Interviewer: The target is a dual specificity phosphatase catalytic domain-containing protein from Adineta, possibly just one domain of it: MGQGMSEVASGVYVTSALVARQSKVLDEFGITHVISIQAKPINPFAHREYLLIPAKDHVSQDLLQFAGQCNDFIHSARLNQGKVLIHW

The starting binder is a nanobody: QVQLQESGGGLVQAGGSLRLSCAASRSDVIPYQMNWYRQPPGMQRELVATILRRGRPFYADSVKGRFTISRDRARNTVYLQMNSLKPEDTGVYYCNAWIDDPGDGDLEGYWGQGTQVTVSS

In silico complex, binder last:
Amino acid sequence: MGQGMSEVASGVYVTSALVARQSKVLDEFGITHVISIQAKPINPFAHREYLLIPAKDHVSQDLLQFAGQCNDFIHSARLNQGKVLIHW
Amino acid sequence: QVQLQESGGGLVQAGGSLRLSCAASRSDVIPYQMNWYRQPPGMQRELVATILRRGRPFYADSVKGRFTISRDRARNTVYLQMNSLKPEDTGVYYCNAWIDDPGDGDLEGYWGQGTQVTVSS
């Protein structure tokens, strides 16, 4: 459970927006892909691939429309031996 | 200030094709992520396709294999090639971009005015 990172599936992590801003922490976990769920996304790091979901993180009905896109993004990352971080 | 303008919509028979374009008014801004949404008659906008900064595309299940999103970075323009069109694809198509403005630490979201696509059976 290092540094507020929870592995919810093989190579897929969940964390807070605050931890997600710490590039060094993401490097320590080998994060290559980030799904950012925020109403107004900020701070993509250039050396990682980001998928931006402009949604409120506590309203699950708004997120259902993005589920397929998120699954495809995760699948693509795994095919390239990458690790995915999801934050909100 | 950035403005997005869609074009290429129209009336087409089922099975036909259309190519939508979305041009940004400024070439000095860098789109981080660009999306196509559509609004079917009487329904909410729904996501159709996304292209990420490095060119990786993603699609809604309902359009996979039929639609292709692409980008011309030199013209700061995004395209949606729509093939094998169905009446269910009818709606107003909107371009959406998240732009990394160098003078702002945040991304800003922009929407076009929409272009009508009508697919007759």

With each chain numbered sequentially, where do they meet?

Designer: The site spans the target's loop around K40, P41 and P44, a strand from E49 to L52, and a helix bearing Q69, D72 and F73. The binder's CDR3 meets the loop, CDR1 the loop and strand, and CDR2 mainly the strand and helix. Every statement about binding comes from predicted structures, and nothing is measured. Each mutant is built on and compared with the best design so far, the reference.

Interviewer: What happens with Q33W and R54N?

Designer: Predicted binding is greatly reduced. In CDR1, Q33 packs against the target's L52 and hydrogen-bonds to its backbone, while R54 in CDR2 forms a salt bridge with target E49. Tryptophan is much bulkier and asparagine is uncharged, but the mutant has no reliable pose to show which matters.

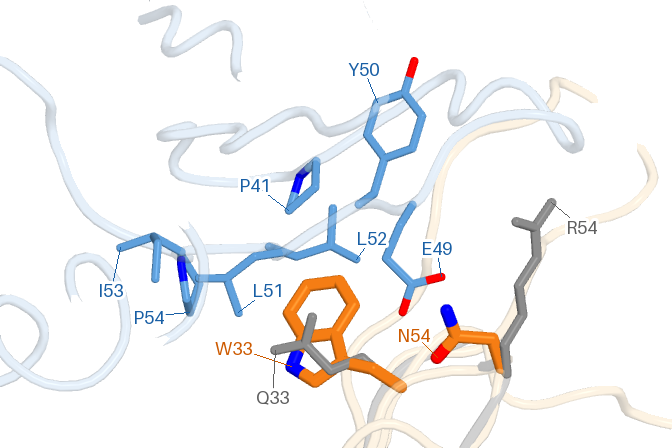
Q33W and R54N overlaid on the reference pose near target E49 and L52, with old side chains gray, new ones orange and target residues blue. These views use one predicted model apiece and draw its polar contacts as dashes; the text follows the consensus of the predictions, so the two can differ.

Interviewer: And Q33K with T50E?

Designer: This mutant is far less likely to bind, by the model, and its placement is uncertain. T50 in CDR2 hydrogen-bonds to target Q69, so both mutations put longer, charged side chains where neutral ones make hydrogen bonds.

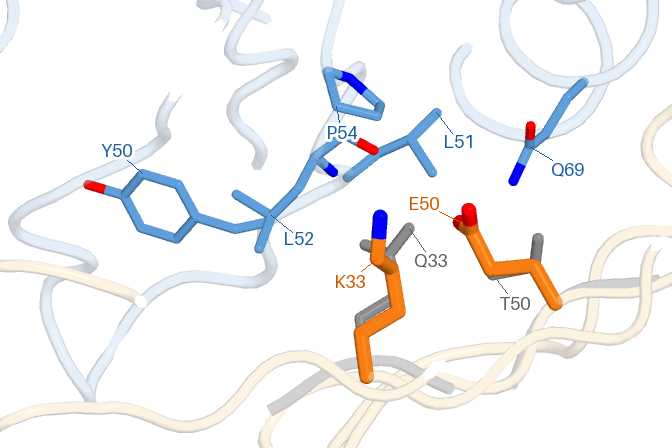
Q33K and T50E overlaid on the reference pose near target L52 and Q69.

Interviewer: What about Y32L and Q33E, both in CDR1?

Designer: The pair is predicted to be severely damaging, leaving no dependable pose. Y32 loses the ring that rests on target P44. Glutamate keeps glutamine's shape but cannot donate a hydrogen bond, which may matter beside the target's backbone.

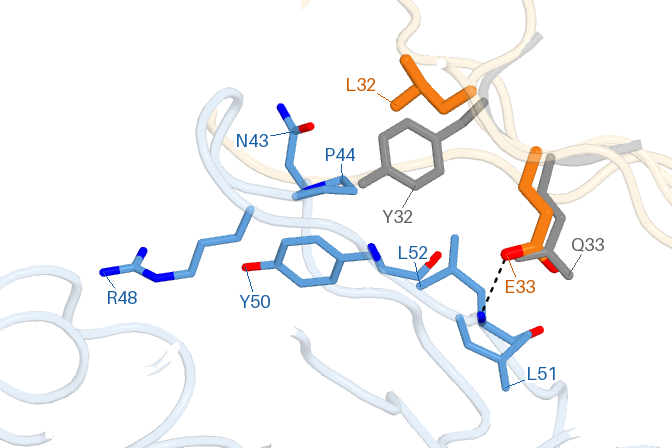
Y32L and Q33E with target P44, Y50 and L52.

Interviewer: How do L52I and F58D fare in CDR2?

Designer: They underperform in silico. The binder's L52 packs against target E49, L51 and F73, and F58 lies on Q69, D72 and F73. Aspartate would bring negative charge near D72, though without a trustworthy pose that is only an inference.

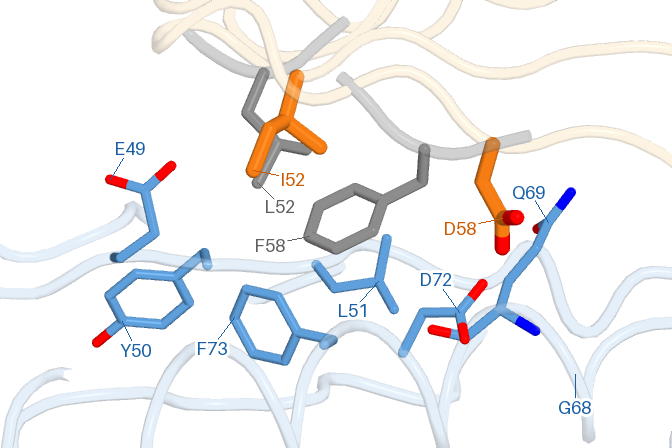
L52I and F58D with target L51, D72 and F73.

Interviewer: Take F58V with L107W.

Designer: Predicted binding drops sharply, and the model cannot place the binder with confidence. Valine may reach the helix poorly. In CDR3, L107 packs on target P41 and P44 and shares a backbone hydrogen bond with P41, an arrangement that tryptophan could crowd.

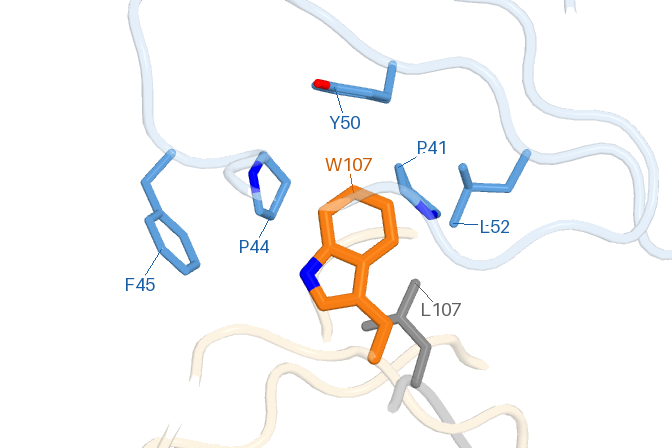
L107W with target P41, P44 and L52.

Interviewer: What do M34V and R56T do?

Designer: They are predicted to be advantageous, and this mutant becomes the reference. Position 34 in CDR1 has no stable target contact before or after. In CDR2, R56 gives up packing and a hydrogen bond with target S76, and threonine only grazes E49. The contacts don't explain the gain.

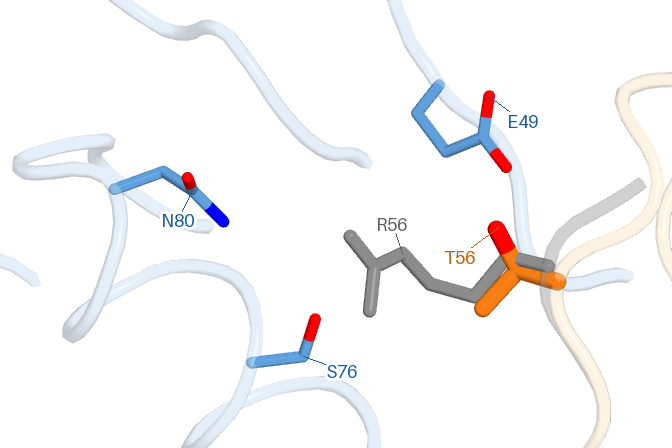
R56T with target E49 and S76.

Interviewer: Next, F58N and E108D?

Designer: The mutant is less likely to bind, by the model, and has no settled pose. Asparagine removes the ring lying on the helix, while aspartate shortens the CDR3 side chain that forms a salt bridge with target K40. Either could be responsible.

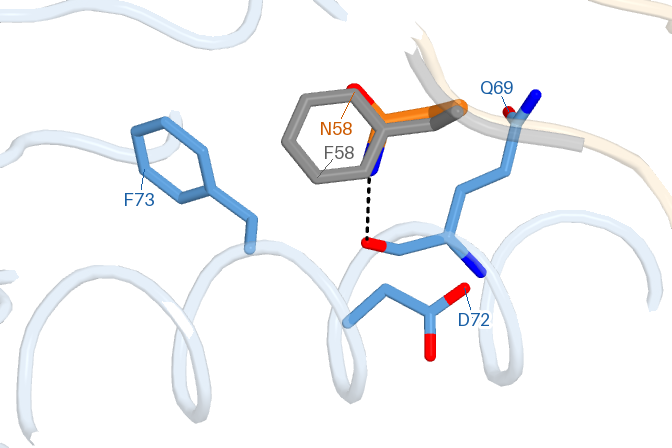
F58N with target Q69, D72 and F73.

Interviewer: And Y59H with L107N?

Designer: Predicted binding is essentially unchanged, so the reference stays. Position 59 in CDR2 loses only a faint contact with target D72. N107 gives up leucine's packing and backbone hydrogen bond and just brushes K40 and P54. The binder's Y32 replaces W98 against target P41, which may compensate.

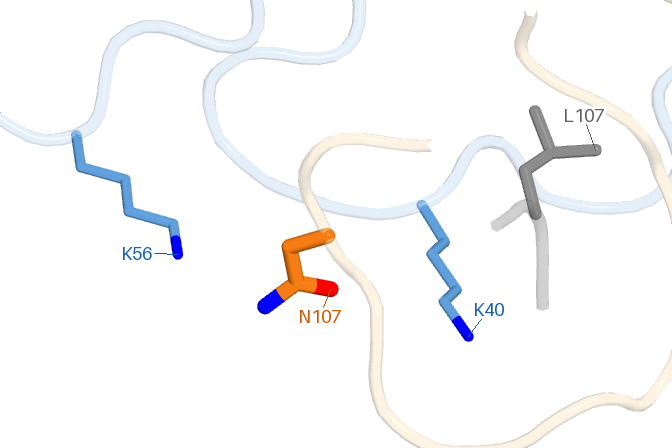
L107N near target K40 and K56, with the old binder overlaid on the new pose.

Interviewer: What about R54N with D100S?

Designer: These are predicted to be tolerated, without displacing the reference. Here R54 already only skims target A46 and E49, and D100 in CDR3 hardly reaches N43, so there seems little to lose. This also points toward Q33W as the problem in the first mutant, although the background differs.

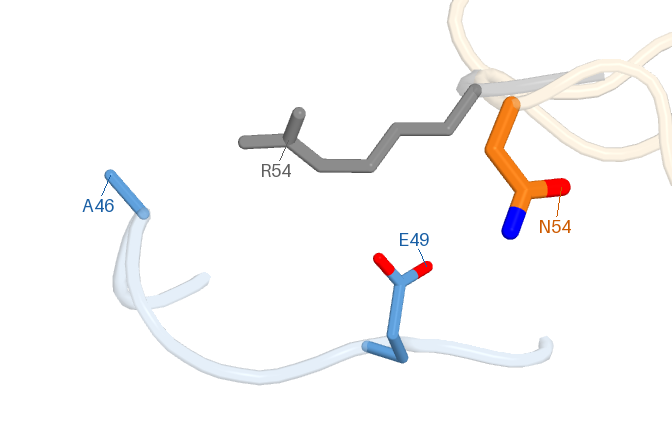
R54N with target A46 and E49.

Interviewer: How about Q33F and L107Y?

Designer: The mutant underperforms badly in silico, with no credible pose. Phenylalanine cannot reproduce glutamine's side-chain hydrogen bonding at the strand, and tyrosine adds bulk and a hydroxyl where leucine meets target P41 and N43. Their effects can't be separated.

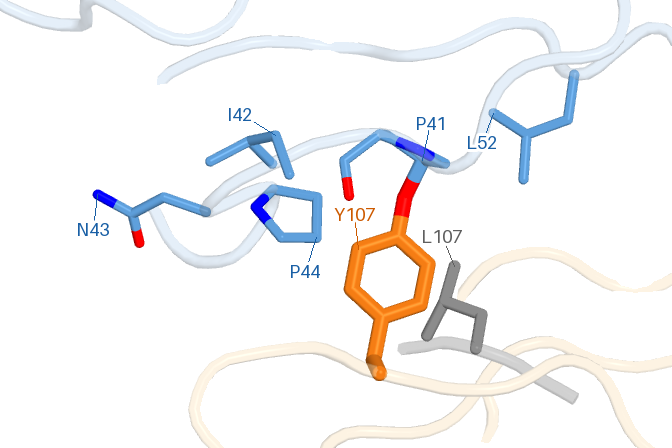
L107Y with target P41, N43 and P44.

Interviewer: What comes of I99V and D106E in CDR3?

Designer: The mutant is about as likely to bind as the reference, by the model, and isn't kept. Neither residue at 99 holds a target contact. The longer E106 packs on target K40, where aspartate only brushes the loop, but brings no evident benefit.

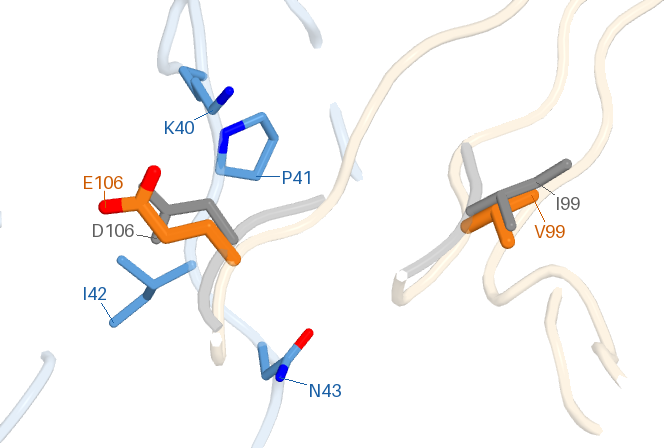
I99V and D106E with target K40 through N43.

Interviewer: And Q33A with D100N?

Designer: Predicted binding is heavily reduced, and the pose becomes unreliable. Alanine is too short to make Q33's contacts with target L52. Since D100 is peripheral and serine is tolerated there, Q33A is the likelier cause. Small, large and charged replacements for Q33 all accompany steep losses, though none appears alone.

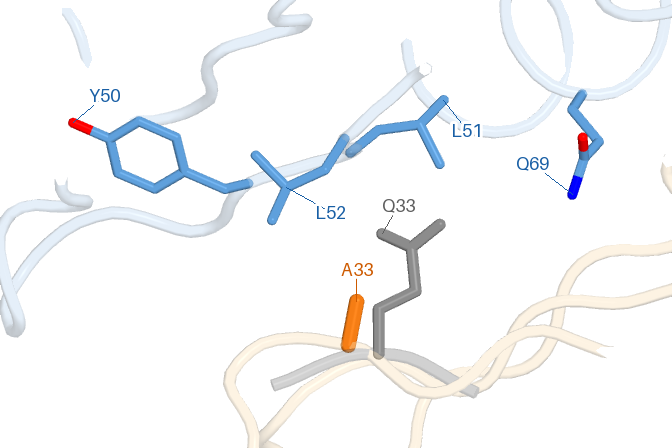
Q33A with target Y50, L51 and L52.

Interviewer: What about Y32F alongside D106E?

Designer: Predicted binding holds level, and the reference stands. F32 packs on target P44 as tyrosine does, suggesting that the ring suffices in this pose. E106 now forms a salt bridge with K40 and packs on I42, yet the added charge pair yields no net gain.

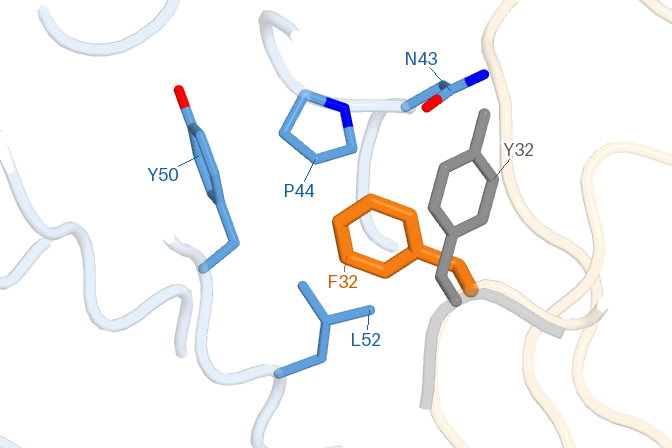
Y32F with target P44, Y50 and L52.

Interviewer: How do L52N and L107V compare?

Designer: They are predicted to be damaging. V107 still packs on the loop, at target P41 and P44, but without the backbone hydrogen bond. N52 loses leucine's contacts with target E49, L51 and F73. The binder's F58 also leaves F73, and framework K64 loses its salt bridge with D72. A polar residue at 52 probably suits this hydrophobic patch poorly.

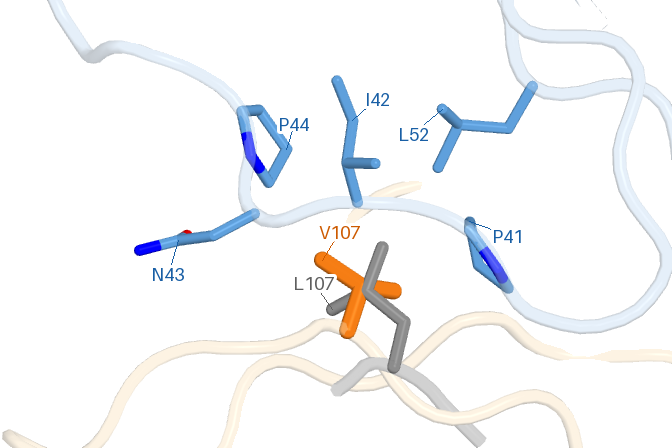
L107V with target P41, P44 and L52.

Interviewer: Consider F58L and D100Y.

Designer: This mutant outperforms the reference in silico and replaces it. L58 keeps the contacts with target Q69, D72 and F73 and adds L51, so a flexible hydrophobic side chain may fit well between helix and strand. Y100 only grazes N43 and P44, while the binder's Y32 gains packing on target L52. Neither mutation can take sole credit.

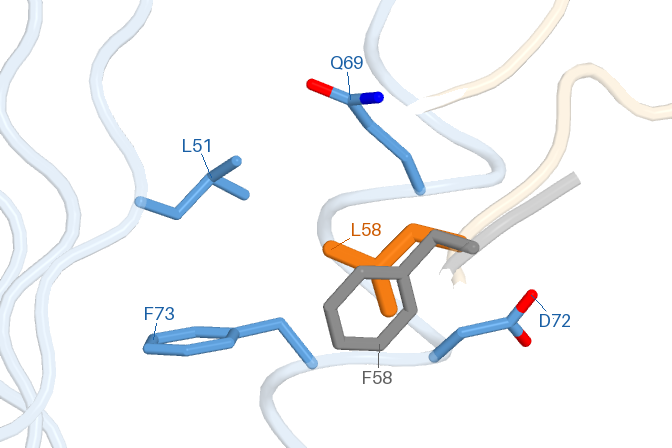
F58L with target L51, Q69, D72 and F73.

Interviewer: Then L58D and Y100E?

Designer: Binding becomes far less likely, by the model, and no firm pose emerges. Both mutations add negative charge. Y100 has only light loop contacts, whereas aspartate at 58 would face hydrophobic target L51 and F73 and acidic D72, making it the more plausible culprit.

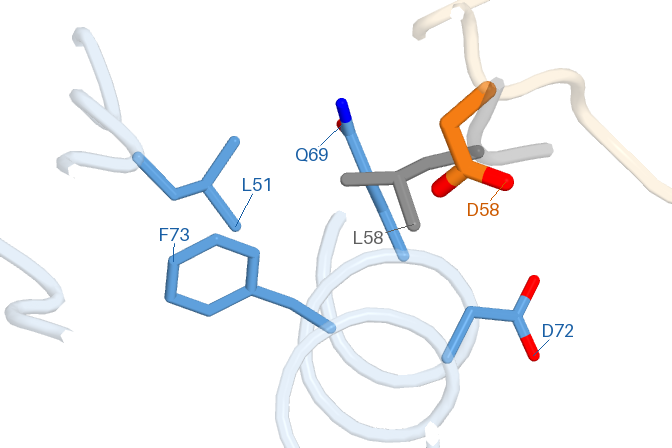
L58D with target L51, D72 and F73.

Interviewer: What do Y59F and L107P bring?

Designer: Predicted binding is reduced. Position 59 stays at the helix's fringe. P107 packs on target I42, N43 and P44, but L107's backbone hydrogen bond to N43 disappears, and proline has no backbone NH to offer. Framework L47 also loses target Q65. Still, asparagine at 107 is tolerated without a backbone bond, so proline's rigidity may contribute.

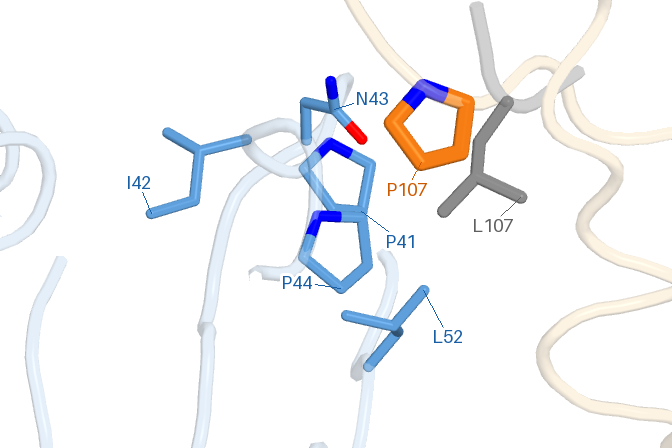
L107P with target I42, N43 and P44.

Interviewer: And W98L with L107F, both in CDR3?

Designer: Predicted binding is improved, giving a new reference. L98 keeps target L52 but releases P41 and P54, while F107 trades the backbone hydrogen bond for packing across P41, P44 and L52. Shrinking 98 may make room for that ring, which could explain why tryptophan and tyrosine at 107 accompany losses beside W98. The binder's Y32 gains a hydrogen bond to P44's backbone, and both Y32 and R53 reach target F45, although the salt bridge from E108 to K40 is lost.

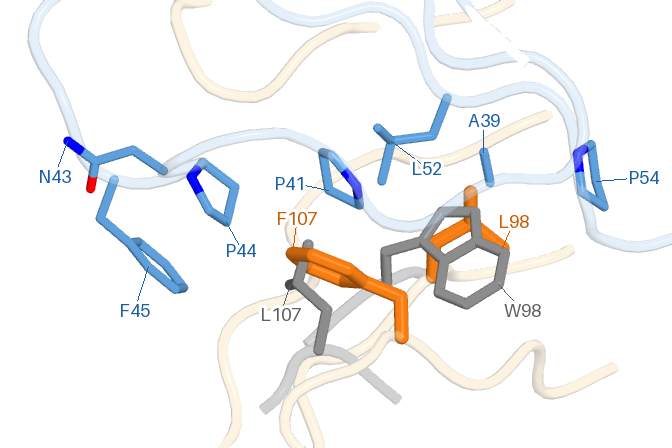
W98L and L107F with target P41, P44, L52 and P54.

Interviewer: What about Y32N and R54L?

Designer: The mutant underperforms in silico and is set aside. Y32 now packs on target P44, F45, Y50 and L52, whereas asparagine just brushes L52. L54 still contacts target E49, including a backbone hydrogen bond, but loses arginine's salt bridge there and its hydrogen bond to H47. The binder's F107 also slips off P44. The missing ring and the missing charge could both count.

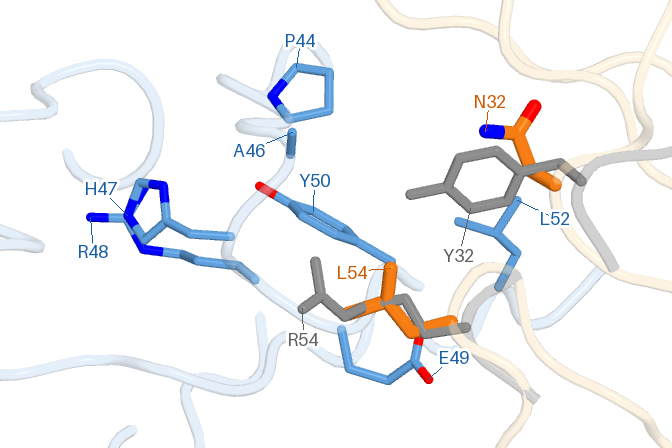
Y32N and R54L with target P44, H47, E49 and L52.

Interviewer: Which design is best overall?

Designer: The one carrying M34V, R56T, F58L, W98L, D100Y and L107F. It is far more likely to bind than the start, by the model, and its interface is confidently predicted: QVQLQESGGGLVQAGGSLRLSCAASRSDVIPYQVNWYRQPPGMQRELVATILRRGTPLYADSVKGRFTISRDRARNTVYLQMNSLKPEDTGVYYCNALIYDPGDGDFEGYWGQGTQVTVSS

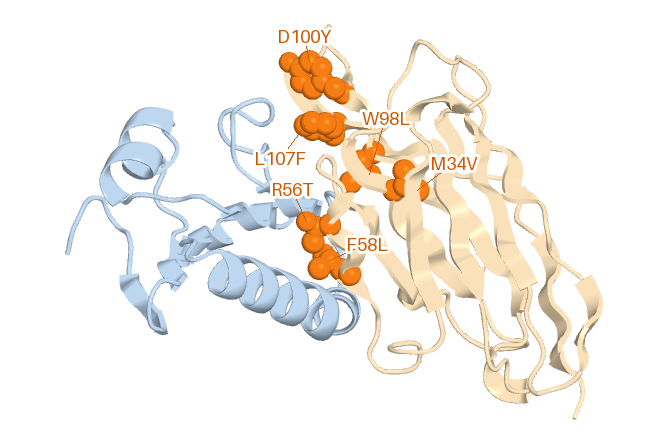
The final complex, with the target pale blue, the binder pale orange and side chains that differ from the start as orange spheres.

Interviewer: So what does this target want from a binder?

Designer: The predictions favor hydrophobic packing on both sides of the strand, with glutamine at binder position 33 hydrogen-bonding to the backbone of target L52. Toward the loop, they favor an aromatic ring at 32 and phenylalanine at 107 paired with leucine at 98, together covering target P41, P44, F45 and L52. Toward the helix, they favor leucines at binder positions 52 and 58 against target L51 and F73. Binder T50 bonds to Q69, while R54 and K64 pair with E49 and D72, though R54 appears replaceable in an earlier pose.

They disfavor replacing Q33, putting polar residues at 52 or 58, especially aspartate at 58, and using proline at 107 or a large ring there beside W98. Extra contact with target K40 brings no predicted gain. Since the mutations all come in pairs, these preferences for single positions remain inferences.